Interviewer: The surface this binder covers is a mostly helical face of an acyl carrier protein from Actinomycetes, with nonpolar side chains lying among polar and charged ones.

The target sequence is: MSDDVKSEVVRMLIDVVGEDFLLDVEIGPGTTFGDDLGLESIEFVALVDRLRARYGDRVDFPAFIAGLDLDQLMNLTVGDVVDHIAAQEQAHA

The starting minibinder is: SFFFYLQIPANRRAAEQGVADLRDYVRRNGGGEEDAENLPPDMLLVVALAFVAQYRMEYRRRHRRRQ

What kind of evidence are we discussing?

Designer: Every structure and every shift in binding here comes from computation, not experiment. Each candidate adds mutations to the best design so far and is compared with it.

Interviewer: What does V47->W + A50->N do in the binder's fourth helix?

Designer: It is expected to hurt. Both side chains grow, but neither this candidate nor the starting design can be placed reliably on the target, so contacts offer no explanation.

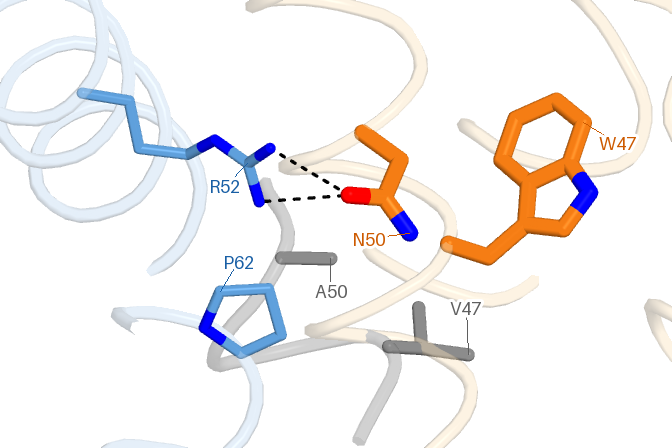
V47->W + A50->N near target R52 and P62, with the old binder laid onto the new pose; old side chains are gray, new ones orange and target residues blue. Dashes in these pictures mark polar contacts in a single prediction; the text follows the consensus of the predictions, so the two can differ.

Interviewer: And V52->Y + Q54->L, further along that helix?

Designer: This pair is also expected to hurt. It adds an aromatic ring and removes a polar amide, but how the binder sits remains uncertain.

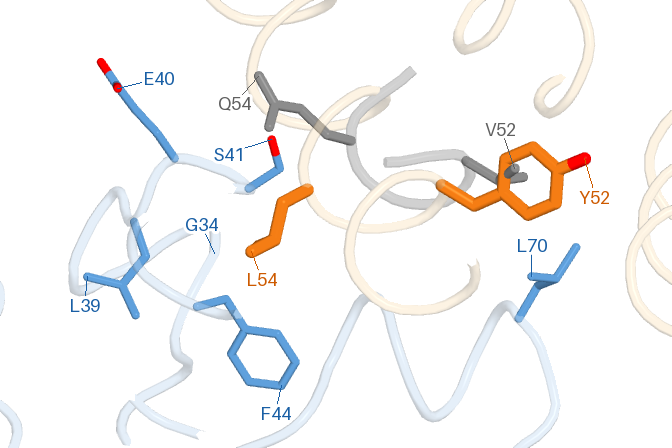
V52->Y + Q54->L, with target residues including E40, S41, F44 and L70.

Interviewer: What about V46->L + Q54->H?

Designer: The prediction is that it hurts. The fourth helix gains a longer aliphatic side chain and an imidazole ring, with no dependable model of what either touches.

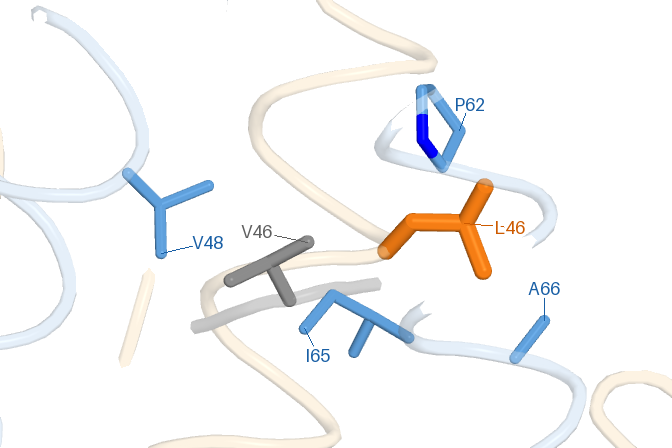
V46->L beside target V48, P62, I65 and A66.

Interviewer: How does L45->F + L49->P fare?

Designer: It is expected to hurt, so the starting design stays. Proline may disrupt the fourth helix, though the docking is unresolved and the two effects can't be separated.

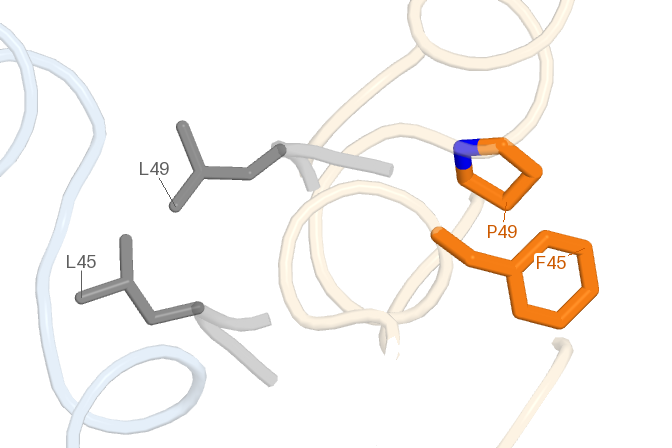
L45->F + L49->P, with the old binder laid onto the new pose and no target residue near enough to draw.

Interviewer: What happens with L22->Y, in the second helix?

Designer: It is expected to help greatly, and it is carried forward. The binder now has a well-defined placement, with Y22 resting against target V45 and hydrogen bonding to target D49. Tyrosine plausibly suits this boundary by offering a ring to the nonpolar neighbor and a hydroxyl to the charged one.

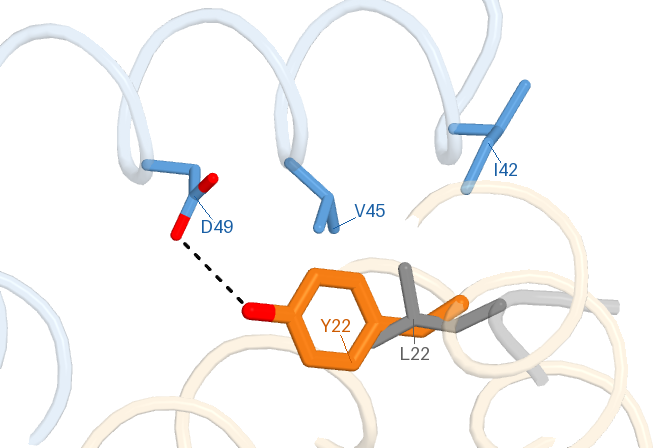
L22->Y with target I42, V45 and D49.

Interviewer: And F51->A + R56->L, back on the fourth helix?

Designer: Little change is expected, so neither is kept. F51 lies against target S41 and I42, whereas alanine only grazes S41. L56 skims target L70, as arginine does, and also M74. Binder A50 loses a backbone hydrogen bond to target S41, but new packing elsewhere may offset the losses.

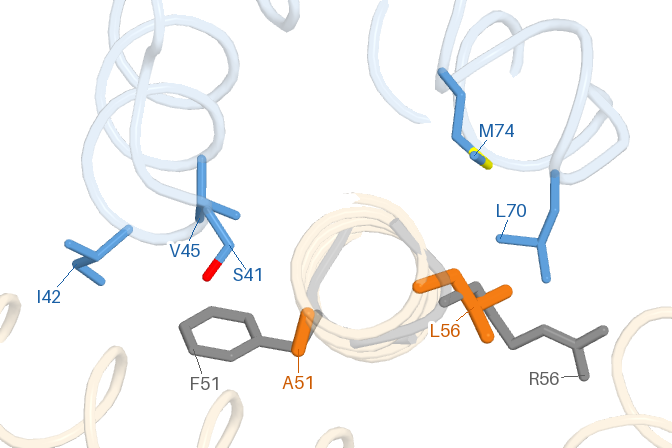
F51->A + R56->L with target S41, I42, V45, L70 and M74.

Interviewer: What does Y25->L do in the second helix?

Designer: It should make little difference, and tyrosine stays. Both residues contact target I42 and A46, which suggests that nonpolar coverage matters more here than a ring or hydroxyl.

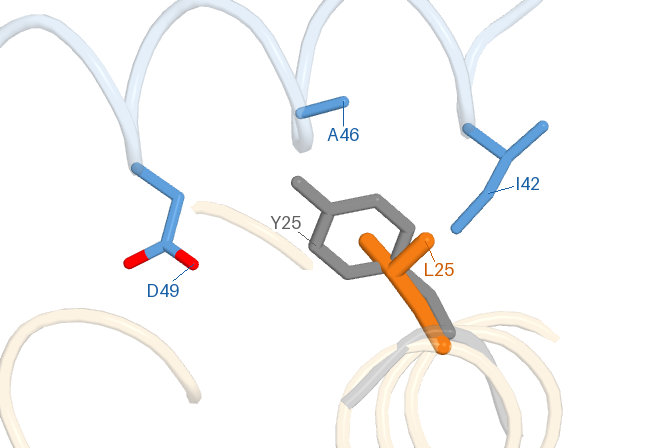
Y25->L near target I42, A46 and D49.

Interviewer: How about Y22->R + L49->Y?

Designer: That is expected to hurt badly. Y49 reaches well beyond leucine's contact with target A66, even hydrogen bonding to the backbone of target L68 and L70. But R22 touches target I42 in place of V45 and D49. That loss may outweigh the gains, or the ring at binder position 49 may itself fit poorly.

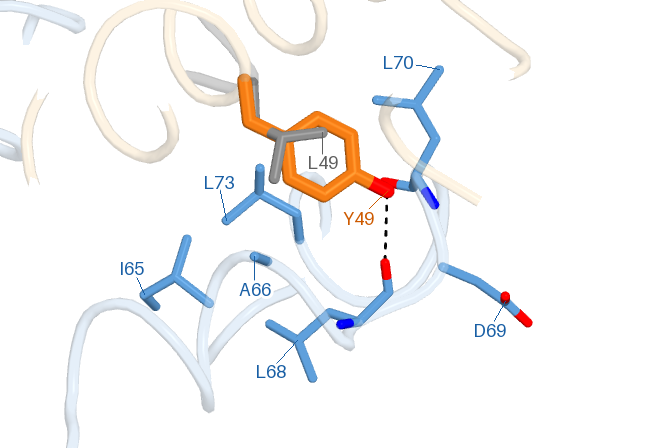
L49->Y among target I65, A66, L68, D69, L70 and L73.

Interviewer: What comes of Y25->F + V46->F?

Designer: Together they are expected to hurt a great deal. F25 preserves the contacts with target I42 and A46. F46 trades target P62 for F44 and V45, while binder M43 loses target V48 and D49. I suspect the larger ring displaces its neighbor, though this pair alone can't establish that.

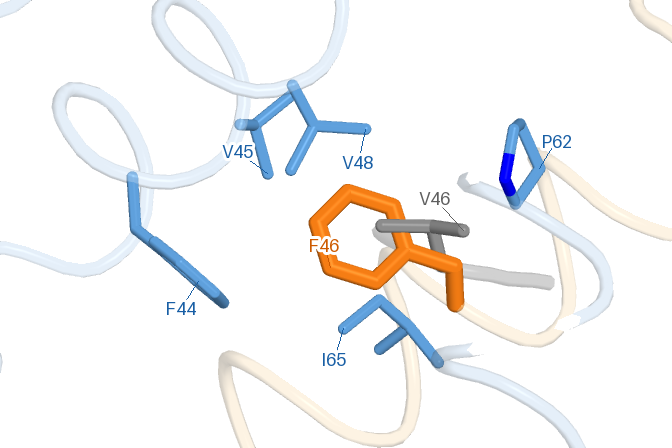
V46->F with target F44, V45, V48, P62 and I65.

Interviewer: And V46->W by itself?

Designer: It is expected to hurt severely. Valine fits against target V48, P62 and I65. Tryptophan adds target F44, F64 and L68 but leaves P62, while binder M43 and L45 come away from target V48 and A66, respectively. So much bulk seems to disturb the surrounding fit, even in a nonpolar patch.

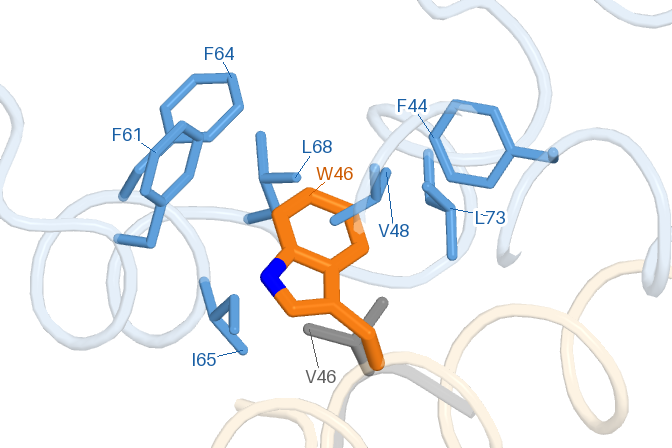
V46->W amid target residues including F44, V48, F64, I65 and L68.

Interviewer: What is the outlook for M43->E + V47->L?

Designer: This candidate is expected to hurt sharply, and it no longer docks convincingly. Beforehand, M43 spans target V48, D49 and R52, and V47 meets target V45. Glutamate might be repelled by D49, or leucine might crowd V45, but both ideas are conjecture.

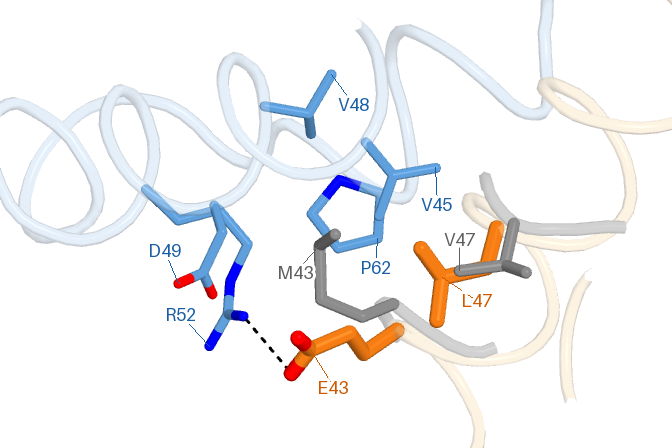
M43->E + V47->L with target V45, V48, D49, R52 and P62.

Interviewer: How does V47->A + L49->M compare?

Designer: It is expected to help, and both mutations join Y22 in the best design so far. Alanine still touches target V45, while methionine keeps leucine's contact with target A66 and extends to L70 and L73. A flexible chain may follow that nonpolar patch better, though the smaller A47 could also contribute.

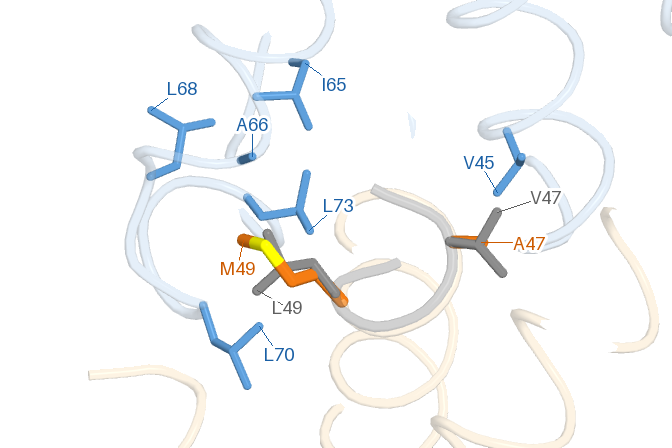
V47->A + L49->M with target residues including V45, A66, L70 and L73.

Interviewer: What about L39->D + M43->I?

Designer: The pair is expected to hurt substantially. Binder position 39 lies in a loop, with no consistent target contact either way. I43 keeps target V48 and D49 and gains V45, but loses methionine's reach to R52 and P62. The shorter, branched side chain may be responsible, or aspartate may unsettle the binder's fold.

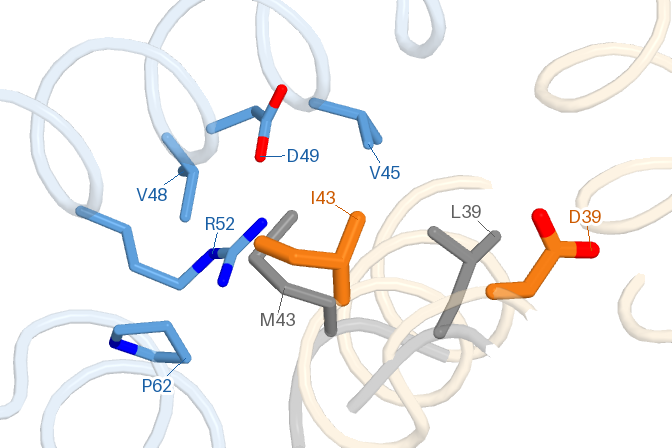
L39->D + M43->I with target V45, V48, D49, R52 and P62.

Interviewer: And A47->R + F51->S?

Designer: They are predicted to hurt. Arginine keeps target V45, adds I42 and hydrogen bonds to S41, while serine gives up most of phenylalanine's packing. Binder Y22 also loses target D49, and binder Y25 loses target A46, so the new contacts may come at the second helix's expense.

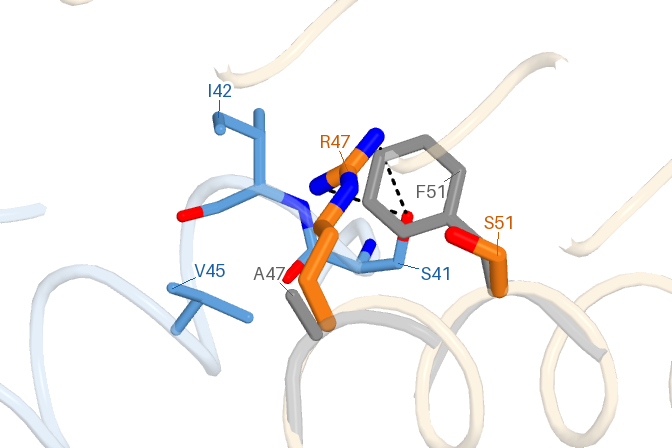
A47->R + F51->S beside target S41, I42 and V45.

Interviewer: Where does V46->A + M49->F land?

Designer: It is expected to hurt considerably. Alanine retains target P62 and I65 but loses V48 and A66, perhaps leaving a hollow. F49 touches more than methionine does, adding target I65, L68 and D69. Either mutation could be at fault, and a wider footprint evidently needn't improve predicted binding.

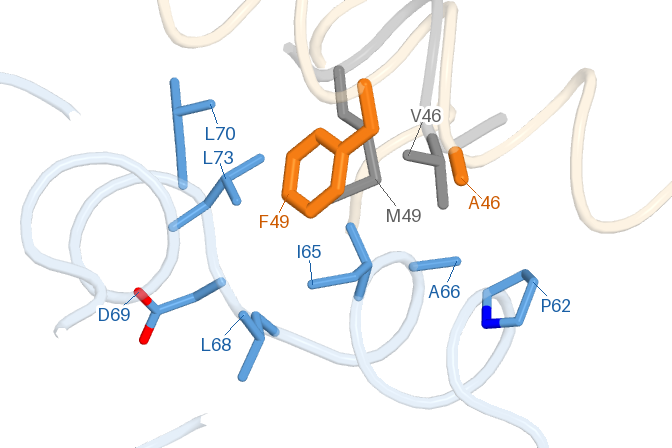
V46->A + M49->F with target residues including P62, I65, A66, L70 and L73.

Interviewer: What does Y22->F + R60->K do?

Designer: The expected effect is about neutral, and neither is adopted. F22 still lies against target V45 and D49 without the hydrogen bond, suggesting that the ring supplies much of tyrosine's value. On the fourth helix, R60 only brushes target D71 and M74, and lysine brushes D71 alone.

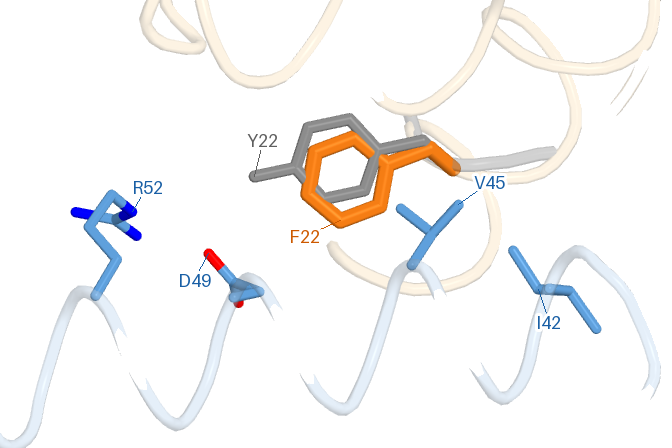
Y22->F near target I42, V45, D49 and R52.

Interviewer: And Y5->L, in the first helix?

Designer: It is expected neither to help nor to hurt, so Y5 remains. Both side chains meet target L70, which apparently accepts an aromatic or an aliphatic partner.

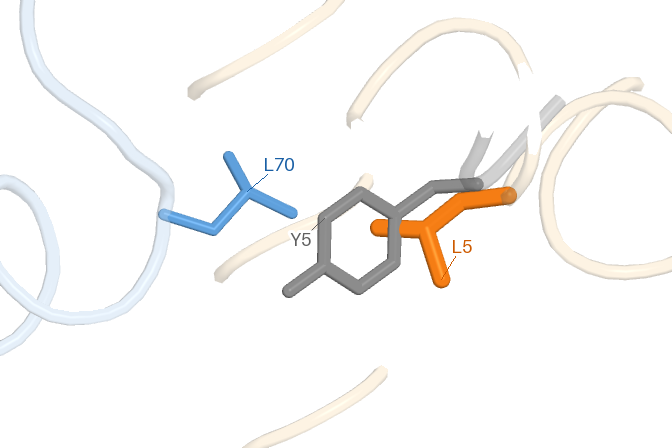
Y5->L beside target L70.

Interviewer: How does F51->G + R56->I turn out?

Designer: This combination is expected to help, and both are carried forward. Glycine gives up the ring's packing against target S41 and I42, but its backbone hydrogen bonds to S41. Isoleucine settles against target M74, which arginine only grazes, and binder M57 gains target D35. A closer backbone approach and a nonpolar partner for M74 may both matter, but neither is isolated.

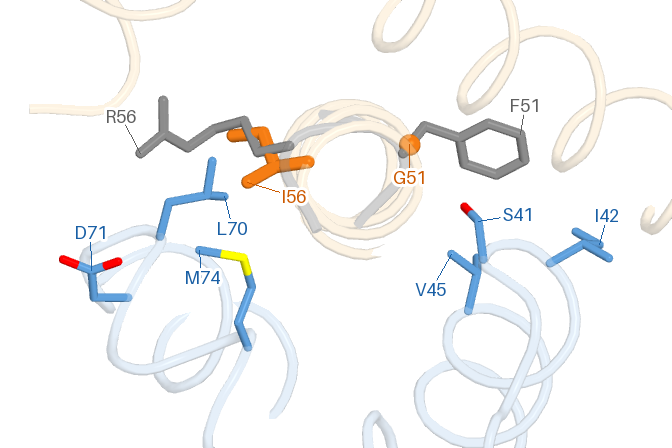
F51->G + R56->I with target residues including S41, I42, L70 and M74.

Interviewer: What about G51->Q + R64->F?

Designer: No real change is expected, and the pair is left out. Glutamine rests against target S41 and also hydrogen bonds to it, so glycine is apparently not the only option. Binder position 64, late in the fourth helix, makes no lasting target contact with either side chain.

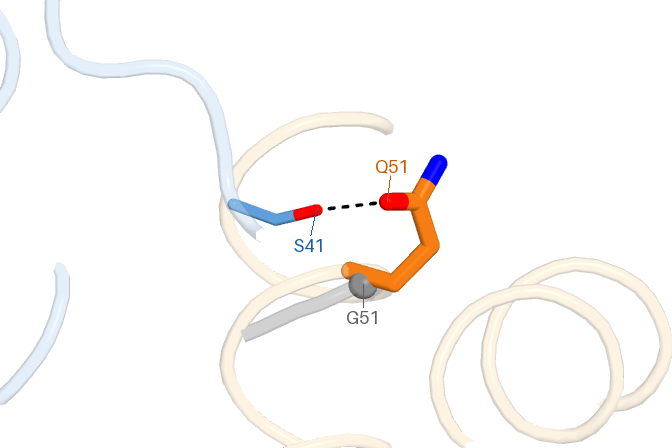
G51->Q beside target S41.

Interviewer: Which design comes out best overall?

Designer: The one carrying L22->Y + V47->A + L49->M + F51->G + R56->I. It is predicted to bind far better than the starting design, with a confidently modelled interface.

Its sequence is: SFFFYLQIPANRRAAEQGVADYRDYVRRNGGGEEDAENLPPDMLLVAAMAGVAQYIMEYRRRHRRRQ

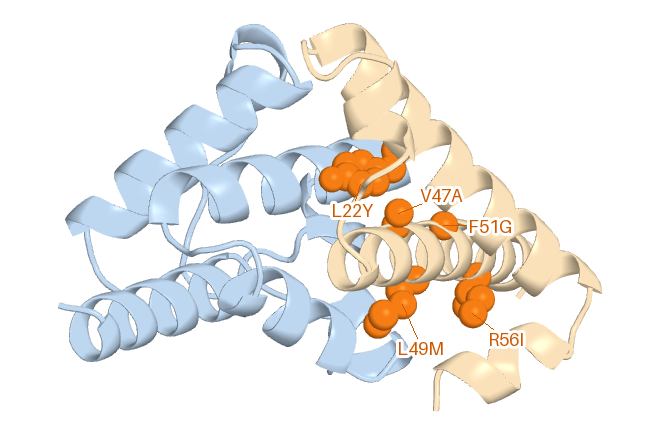
The whole final complex, with the target pale blue, the binder pale orange and side chains that differ from the start as orange spheres.

Interviewer: What does this target want from a binder?

Designer: The predictions favor a closely fitted, largely nonpolar fourth helix, supported by an aromatic ring on the second. That ring, tyrosine or phenylalanine at binder position 22, covers target V45 and D49. Along the fourth helix, they favor a long, flexible M43 reaching target V48, D49, R52 and P62, and a compact V46 among target V48, P62, I65 and A66. A small A47 against target V45 does well paired with M49 against target A66 and L73. So does a hydrogen bond from binder position 51 to target S41, paired with a nonpolar I56 on target M74. Binder positions 5 and 25 accept either tyrosine or leucine.

The clearest thing to avoid is a bulky ring at binder position 46. On less certain evidence from paired mutations, the predictions also disfavor shrinking V46, replacing M43 with glutamate or isoleucine, putting arginine at 22, enlarging 47, or placing proline or an aromatic ring at 49. Throughout, they favor side chains that fit while preserving their neighbors' main contacts over those that simply touch more of the target.